User: The target is a BLUF domain-containing protein from Comamonadaceae.

Target sequence: MSNDFYCILYCSQLAPSAPFNAVPDIIRTARRFNASNDVTGILVFDGVNFLQHLEGPDIILVELITRIARDSRHVNFRLQYQGRGFGKRRFRSWSMAYAHIEDDEPLKTIQRLEGREAMMHFSELVPSLEIAP

Starting antibody Fv, numbered sequentially along each chain: VH: EVQLVQSGAEVKKPGESLKISCKGSGYTFTRYLIAWVRQMPGKGLEWMGMIFVFNSETRYSPSFQGQVTISADKSITTAYLQWSSLKASDTAMYYCARVKYGLYPIINYWGQGTLVTVSS VL: DIVMTQTPLSSPVTLGQPASISCRSSQSLSYSEGFTVLSWLQQRPGQPPRLLIYKASKRASGVPDRFSGSGAGTDFTLKISRVEAEDVGVYYCMQGYSDPITFGGGTKVEIK

Predicted structure:
């Protein structure tokens, strides 16, 4: 076993009531929390839809998912995958990477998927993302 | 190609109503905000407010709250700026602009402007 | 409201010479590492504004490399390395950090 980490993948949508600076605030808060808790990952946003992948300790991620699901800045939260990670962490140097995509088809496609299939399509999407530092 | 095409120039009298339009094309209209910006003759830019087309939520600058109405019609990809009773001080150029919402909000496309002249 | 203050009000420049425009915000426009929510707009005579620079230093698509932006926190600069005739117009800084969106008062660049 080369790595022993848990991962999650979920989708959601920006809430109608979300304030203008919701996405910057989500990233700032996530970076602070994740750095302190051995969590890494990426948030992908297309203007309406969120897709998030997180990697870290199982106990931490299980608790974090509950808080994420209750966050009022998004709606229609749906957990697509949770379980052991595959190989090594994908975002080891990122407490929270961010990518904004212009085309909504990639996220709409992934949002129809579950489990390992969702994770596979997410993995295929990652190389095309322009990650903001 | 992203375009914002605004309705033509207007000449009005004080007290008349007016609704000007901004039609977006070349992008998914519901994934962006539309901002309205006033430029009085010889003056700078003033943000009036915006609409998040996805959910029709509006935000107004305090200076314009209650003075105008911002709306959108998703079915024809068009946003609107509306006055119920124009004043001579409403004489200005009005721009619509597309706001990319996200980590670093950007106004990246502008309409050509609508000149509104209000005089007796 | 975040107040955006530009200097100078007017910048007459000889063709081919540099121009430099300053913008100061009343509070920081920077989130954590690497995120600064400051844009520069150009408005040529008789035209709508257009985006030149976003994130304080990133050129928008189709913007010539003679335009550059710098700064962080509350102090920002737009530079034109060699002013051309087509650069005549008014330049605005703009913040999208918090509501309401606010603009600087503008800096007129003109050929002397």
């Amino acid at each position: 076993m080369s790595n022993d980490f848990y991962c999650i993948l979920y989708c959601s949508q920006l809430a109608p009531s979300a304030p203008f600076n919701a996405v910057p605030d989500i990233i700032r808060t996530a970076r602070r929390f994740n750095a302190s808790n051995d969590v890494t990952g990426i948030l992908v946003f297309d203007g309406v839809n969120f897709l998030q992948h997180l990697e870290g300790p199982d106990i931490i991620l299980v608790e974090l998912i509950t808080r994420i699901a209750r966050d009022s800045r998004h709606v229609n939260f749906r957990l697509q995958y949770q379980g052991r990670g595959f190989g090594k962490r994908r975002f080891r140097s990122w407490s929270m990477a961010y990518a904004h995509i212009e085309d909504d088809e990639p996220l709409k496609t992934i949002q129809r998927l579950e489990g390992r299939e969702a994770m596979m399509h997410f993995s295929e999407l990652v190389p095309s993302l322009e990650i903001a530092p | 190609e992203v375009q914002l095409v605004q309705s033509g120039a207007e000449v009005k009298k004080p007290g008349e109503s007016l609704k000007i339009s901004c039609k977006g094309s070349g992008y998914t209209f519901t994934r962006y905000l539309i901002a309205w910006v006033r430029q009085m003759p010889g003056k700078g830019l003033e943000w009036m407010g915006m609409i998040f087309v996805f959910n029709s939520e509006t935000r107004y600058s305090p200076s314009f709250q209650g003075q105008v109405t911002i709306s959108a019609d998703k079915s024809i990809t068009t946003a609107y700026l509306q006055w119920s009773s124009l004043k001579a001080s409403d004489t200005a150029m009005y721009y619509c602009a597309r706001v990319k919402y996200g980590l670093y909000p950007i106004i990246n496309y502008w309409g050509q402007g609508t000149l509104v002249t209000v005089s007796s | 409201d975040i107040v955006m203050t530009q200097t100078p009000l007017s910048s007459p420049v000889t063709l081919g010479q540099p121009a430099s425009i300053s913008c100061r915000s009343s509070q920081s426009l920077s989130y954590s590492e690497g995120f600064t929510v400051l844009s520069w707009l150009q408005q040529r005579p008789g035209q709508p504004p257009r985006l030149l620079i976003y994130k304080a230093s990133k050129r928008a698509s189709g913007v010539p490399d003679r335009f550059s932006g710098s700064g962080a926190g509350t102090d920002f600069t737009l530079k034109i390395s060699r002013v051309e005739a087509e650069d005549v117009g008014v330049y605005y800084c703009m913040q999208g950090y918090s509501d309401p969106i606010t603009f600087g008062g503008g800096t007129k660049v003109e050929i002397k």

Expert: All structures and binding effects discussed here are predicted rather than measured.

User: What happens with heavy Arg59 to Phe, heavy Tyr101 to Phe and light Ser32 to Ala?

Expert: The variant is inferior to the start by the score, and it cannot be placed reliably on the target. Heavy Tyr101 hydrogen-bonds to the backbone of target Pro19, Phe20 and Ala22, while the other two original residues make little or no contact. Losing the hydroxyl may matter, but this step does not isolate it. The start remains the template.

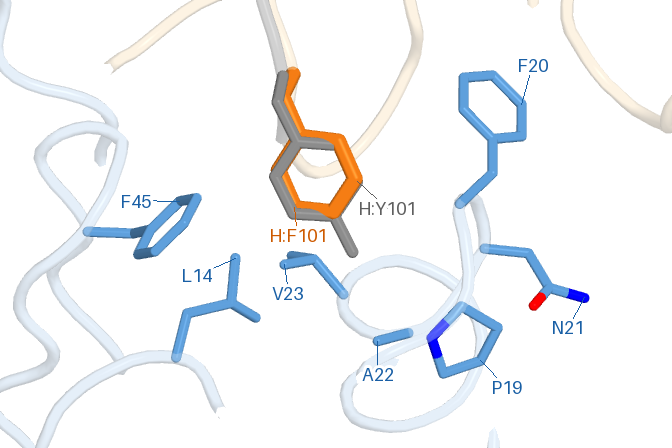
Heavy Tyr101 to Phe, with the old side chain gray, the new one orange, and target residues including Pro19, Phe20 and Phe45 blue. These views use one predicted model apiece and draw its polar contacts as dashes; only those that persist from model to model count as bonds in the text.

User: And heavy Phe54 to Glu with light Phe35 to Asp?

Expert: By the score, this pair is far inferior. Heavy Phe54 rests against target Val48, and light Phe35 against target Pro133. Carboxylates probably suit such nonpolar partners poorly, though the new pose is too uncertain to show it.

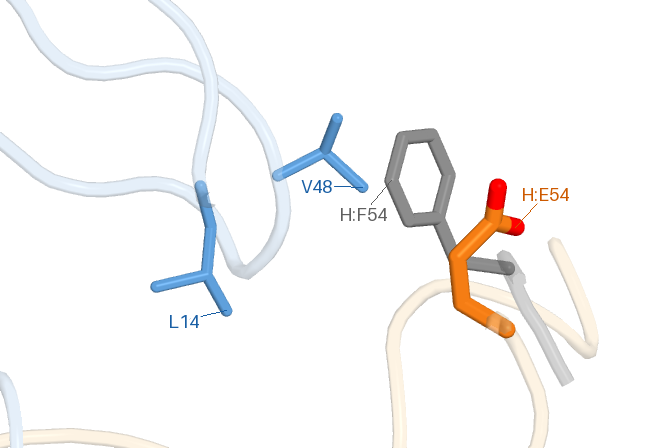
Heavy Phe54 to Glu beside target Leu14 and Val48.

User: What about heavy Tyr101 to His alone?

Expert: It is far superior by the score and becomes the template. Histidine gives up tyrosine's backbone hydrogen bonds, stays against target Phe45, and both touches target Gly47 and bonds to its backbone. Heavy Val99 also gains contact with target Phe20. A smaller polar ring seems to fit this site better.

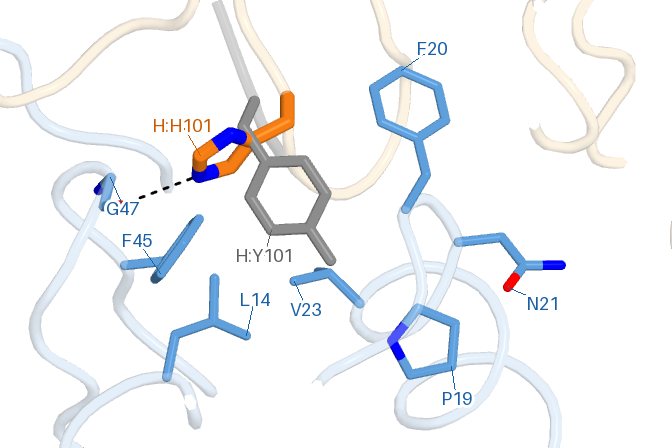
Heavy Tyr101 to His among target Phe20, Val23, Phe45 and Gly47.

User: How does heavy Val99 to Ile fare?

Expert: It is about level with the template by the score and is not kept. Both side chains lie against target Phe20, so the extra carbon appears to add little.

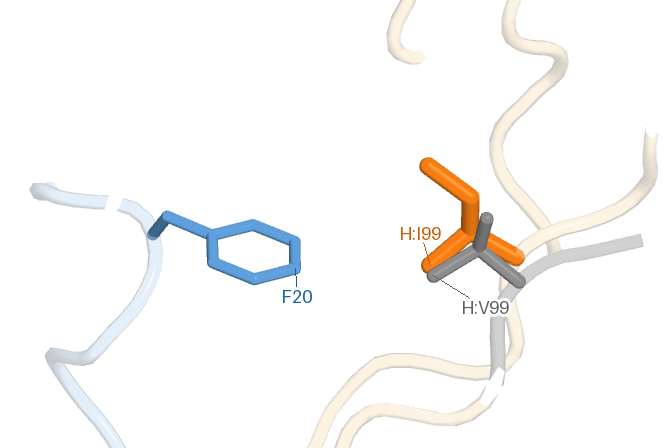
Heavy Val99 to Ile next to target Phe20.

User: What of Phe54 to Tyr, Arg59 to Lys and Lys100 to His, all heavy?

Expert: This step is inferior by the score. Heavy Tyr54 keeps target Val48 but loses Leu14, and heavy Lys59 preserves a hydrogen bond to the target Ala18 backbone. Heavy His100 hydrogen-bonds to target His100 but lacks lysine's salt bridge to target Glu102. Either loss could contribute.

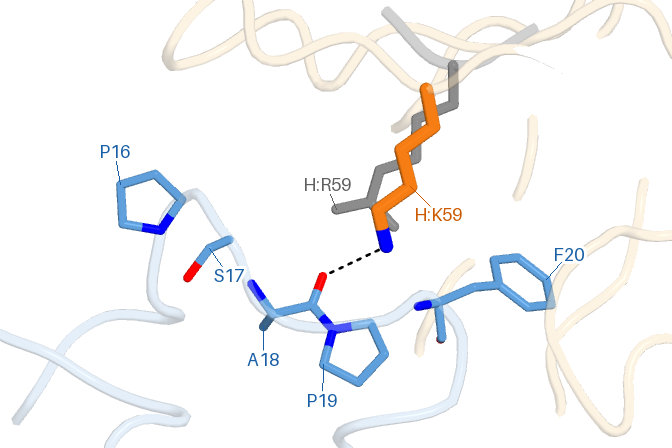
Heavy Arg59 to Lys along target Pro16 through Phe20.

User: And heavy His101 to Leu, light Tyr97 to Leu and light Ser98 to Gly?

Expert: Together they are far inferior by the score, with no dependable pose. Leucine's side chain cannot hydrogen-bond as histidine's can. The two original light residues contribute little contact, though replacing them might unsettle their loop.

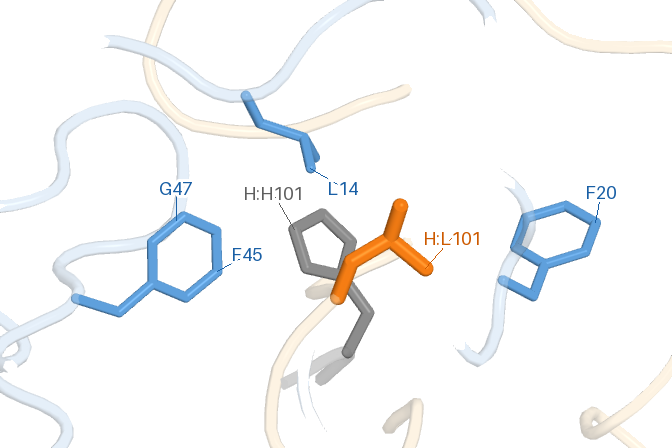
Heavy His101 to Leu near target Phe20, Phe45 and Gly47.

User: What comes of heavy Arg31 to Asn, heavy Glu57 to Gln and light Ser32 to Asp?

Expert: The result is superior by the score, and all three edits enter the template. Heavy Arg31 forms salt bridges with target Asp46 and Asp104 but sits near the positive target Lys108. Asparagine avoids that repulsion and bonds to the target Asp46 backbone. Heavy Glu57 only grazes target Pro16, whereas glutamine contacts target Phe20 and bonds to its backbone. Light position 32 has no stable partner after the edit. The credit cannot be assigned to one edit.

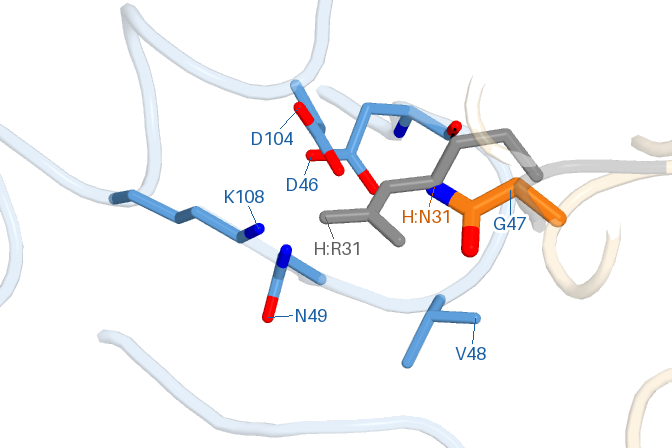
Heavy Arg31 to Asn beside target Asp46, Val48, Asp104 and Lys108.

User: How about heavy Lys100 to Pro with heavy Gly102 to Lys?

Expert: That is far inferior by the score. Heavy Lys102 reaches target Tyr98 and His100, where glycine makes scant contact, but proline forfeits the salt bridge to target Glu102. Heavy His101 also leaves target Gly47. Adding proline and removing glycine may distort CDR-H3.

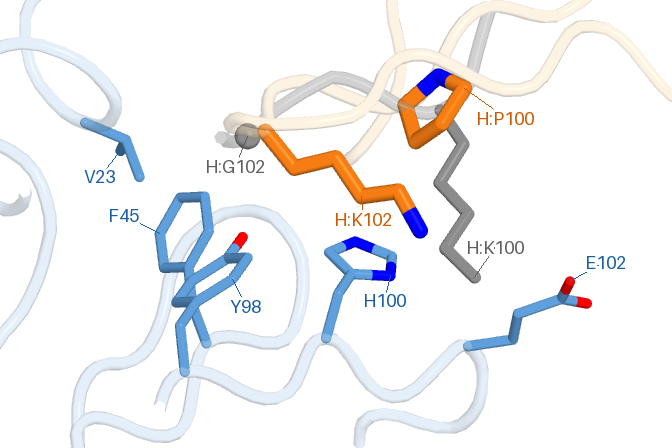
Heavy Gly102 to Lys and Lys100 to Pro with target Tyr98, His100 and Glu102.

User: And heavy Tyr32 to Asn with light Phe35 to Asp?

Expert: The score is essentially unchanged, and the template stays. Asparagine loses tyrosine's hydrogen bond to the target Glu102 backbone, perhaps offset by new packing elsewhere on target Pro24. Light position 35 only skims target Pro133 with either side chain, which may explain the tolerance.

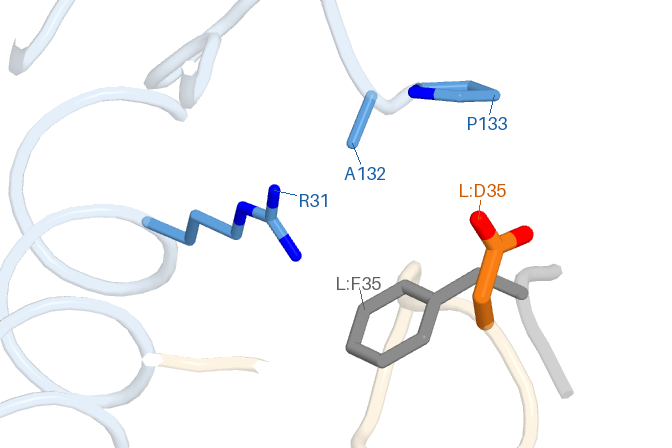
Light Phe35 to Asp near target Arg31, Ala132 and Pro133.

User: What happens with Phe54 to Trp, Lys100 to Ser and Gly102 to Met, all heavy?

Expert: By the score the variant is far inferior, and its placement is uncertain. Serine cannot keep the salt bridge to target Glu102. Tryptophan may crowd the target Leu14, Ala15, Pro16 and Val48 patch that phenylalanine covers, and methionine may not fit in place of glycine.

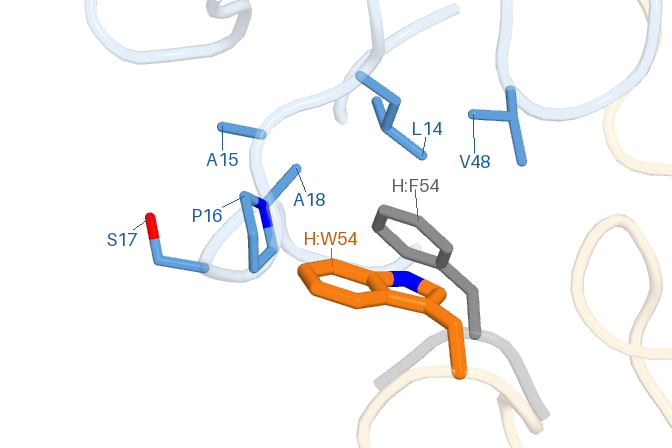
Heavy Phe54 to Trp, laid onto the template's pose, with target Leu14, Pro16 and Val48.

User: What does heavy Leu33 to Ile do?

Expert: It roughly ties by the score and is not carried forward. Contact with target Phe20 thins, while heavy Leu103 and light Tyr31 gain contact with target Pro24, possibly compensating.

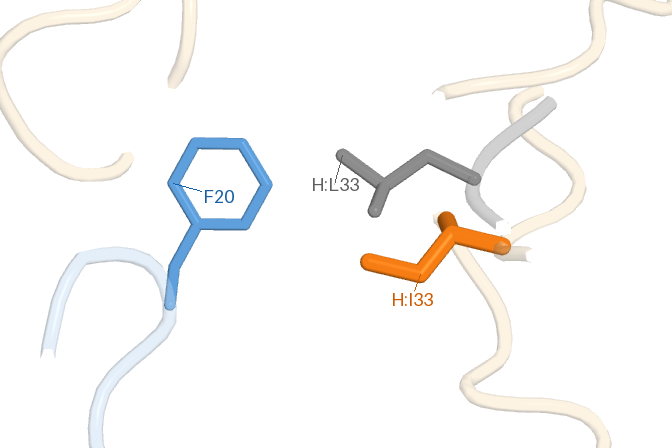
Heavy Leu33 to Ile beside target Phe20.

User: And heavy Asn31 to Arg, heavy His101 to Tyr and light Phe35 to Asp?

Expert: This combination is far inferior by the score. Arginine regains its salt bridges along with its closeness to target Lys108, tyrosine bonds again to the backbone around target Phe20, and light Asp35 stays peripheral. The earlier single edit at heavy 101 makes tyrosine a likely contributor, despite its hydrogen bonds.

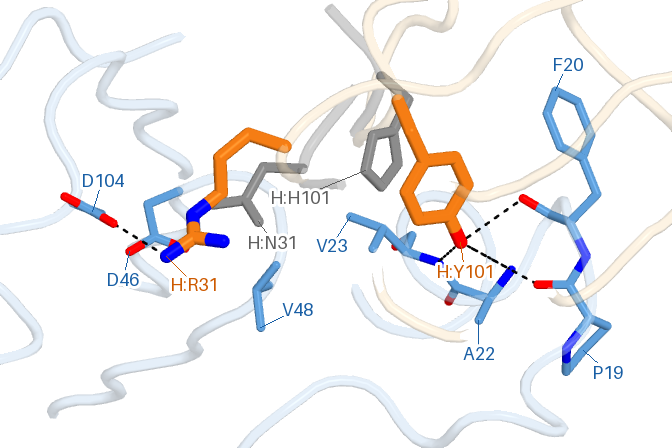
Heavy His101 to Tyr and Asn31 to Arg with target Phe20, Val23, Asp46 and Asp104.

User: How do heavy Phe52 to Tyr and light Ser30 to Ile fare?

Expert: They are superior by the score, and both join the template. Tyrosine keeps the ring against target Leu14 and Phe20 and adds a hydrogen bond to the target Gly47 backbone, while heavy His101 releases target Gly47 and Phe45. Light position 30 has no lasting contact before or after. The hydroxyl is a plausible cause, though it is not tested alone.

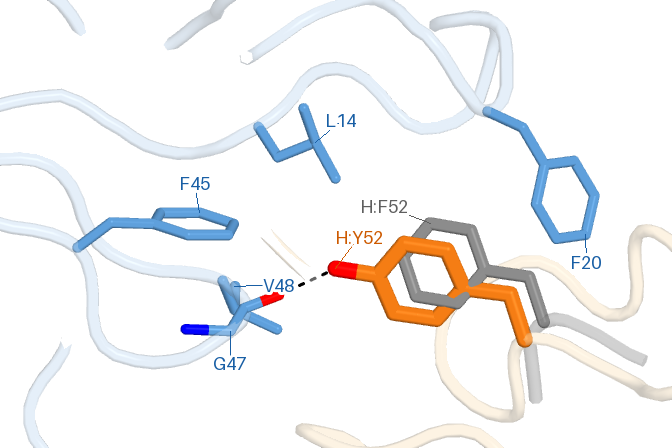
Heavy Phe52 to Tyr among target Leu14, Phe20 and Gly47.

User: What about heavy Asn31 to Arg with heavy Phe54 to Glu?

Expert: The pair is far inferior by the score, and the pose moves. Arginine turns a hydrogen bond with target Asp104 into a salt bridge but again approaches target Lys108. Glutamate abandons target Leu14, Ala15 and Pro16 and only brushes Val48, suggesting that this nonpolar patch disfavors charge.

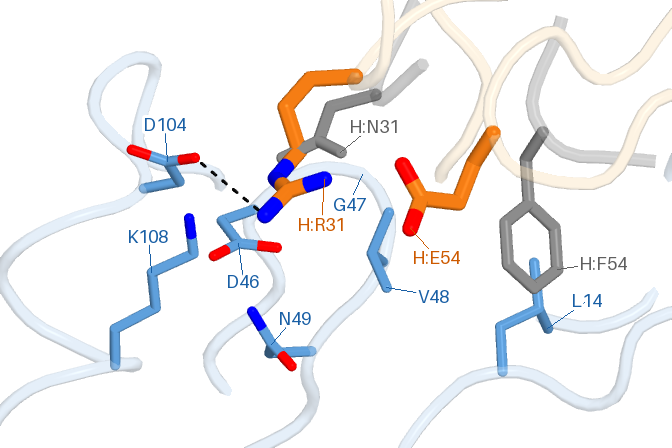
Heavy Asn31 to Arg and Phe54 to Glu with target Leu14, Val48, Asp104 and Lys108.

User: And heavy Tyr32 to Arg?

Expert: By the score, it is far inferior. Arginine keeps the bond to the target Glu102 backbone, adds a salt bridge to that residue and bonds to the target Asp46 backbone. However, heavy Thr28 and Asn31 lose their hydrogen bonds to target Asp104, and heavy Asn31 leaves target Gly47. The long charged side chain may disturb its loop more than its new bonds repay.

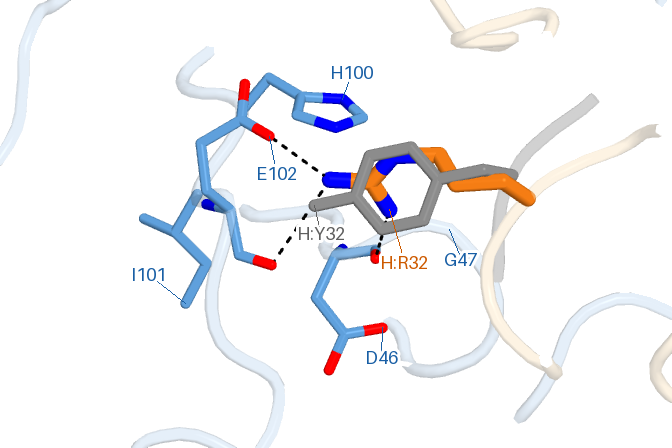
Heavy Tyr32 to Arg near target Asp46, His100 and Glu102.

User: Which design is best overall?

Expert: The template carrying heavy Arg31 to Asn, Phe52 to Tyr, Glu57 to Gln and Tyr101 to His, plus light Ser30 to Ile and Ser32 to Asp. It is far superior to the start by the score, and its interface is confidently predicted.

Its sequence: VH: EVQLVQSGAEVKKPGESLKISCKGSGYTFTNYLIAWVRQMPGKGLEWMGMIYVFNSQTRYSPSFQGQVTISADKSITTAYLQWSSLKASDTAMYYCARVKHGLYPIINYWGQGTLVTVSS VL: DIVMTQTPLSSPVTLGQPASISCRSSQSLIYDEGFTVLSWLQQRPGQPPRLLIYKASKRASGVPDRFSGSGAGTDFTLKISRVEAEDVGVYYCMQGYSDPITFGGGTKVEIK

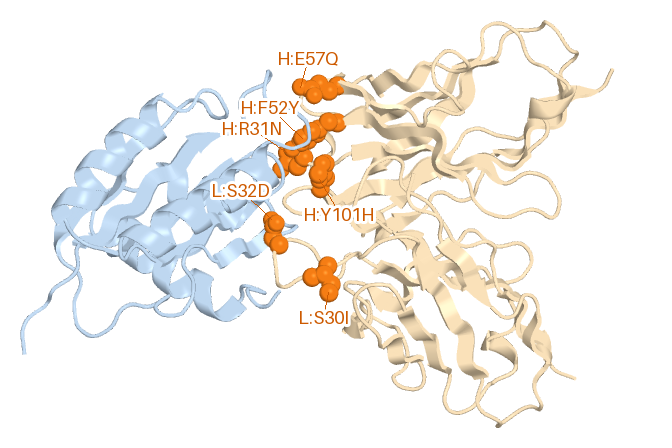
The whole final complex, with the target pale blue, the binder pale orange and side chains that differ from the start as orange spheres.

User: What does this target want from a binder?

Expert: The predictions favor an interface led by the heavy chain, with nonpolar packing bordered by hydrogen bonds. Heavy Leu33, Met50, Tyr52, Gln57 and Arg59 surround target Phe20. Heavy Phe54 covers the patch around target Leu14 and Val48, and heavy Leu103 meets target Pro24, Ile27 and Tyr98.

The clearest preference is for compact, polar histidine over tyrosine at heavy 101. Neutral hydrogen-bonding side chains at heavy 31, 52 and 57 also appear favored, though only through combined edits. Heavy Arg98 and Lys100 supply positive charge for target Glu102, while light Tyr31 and Asp32 engage target Arg28.

The predictions argue against arginine at heavy 32. Less directly, they disfavor arginine at heavy 31, glutamate at heavy 54, replacing heavy Lys100 and enlarging heavy Gly102. They favor side chains that fit without displacing their neighbors over those that merely add a salt bridge.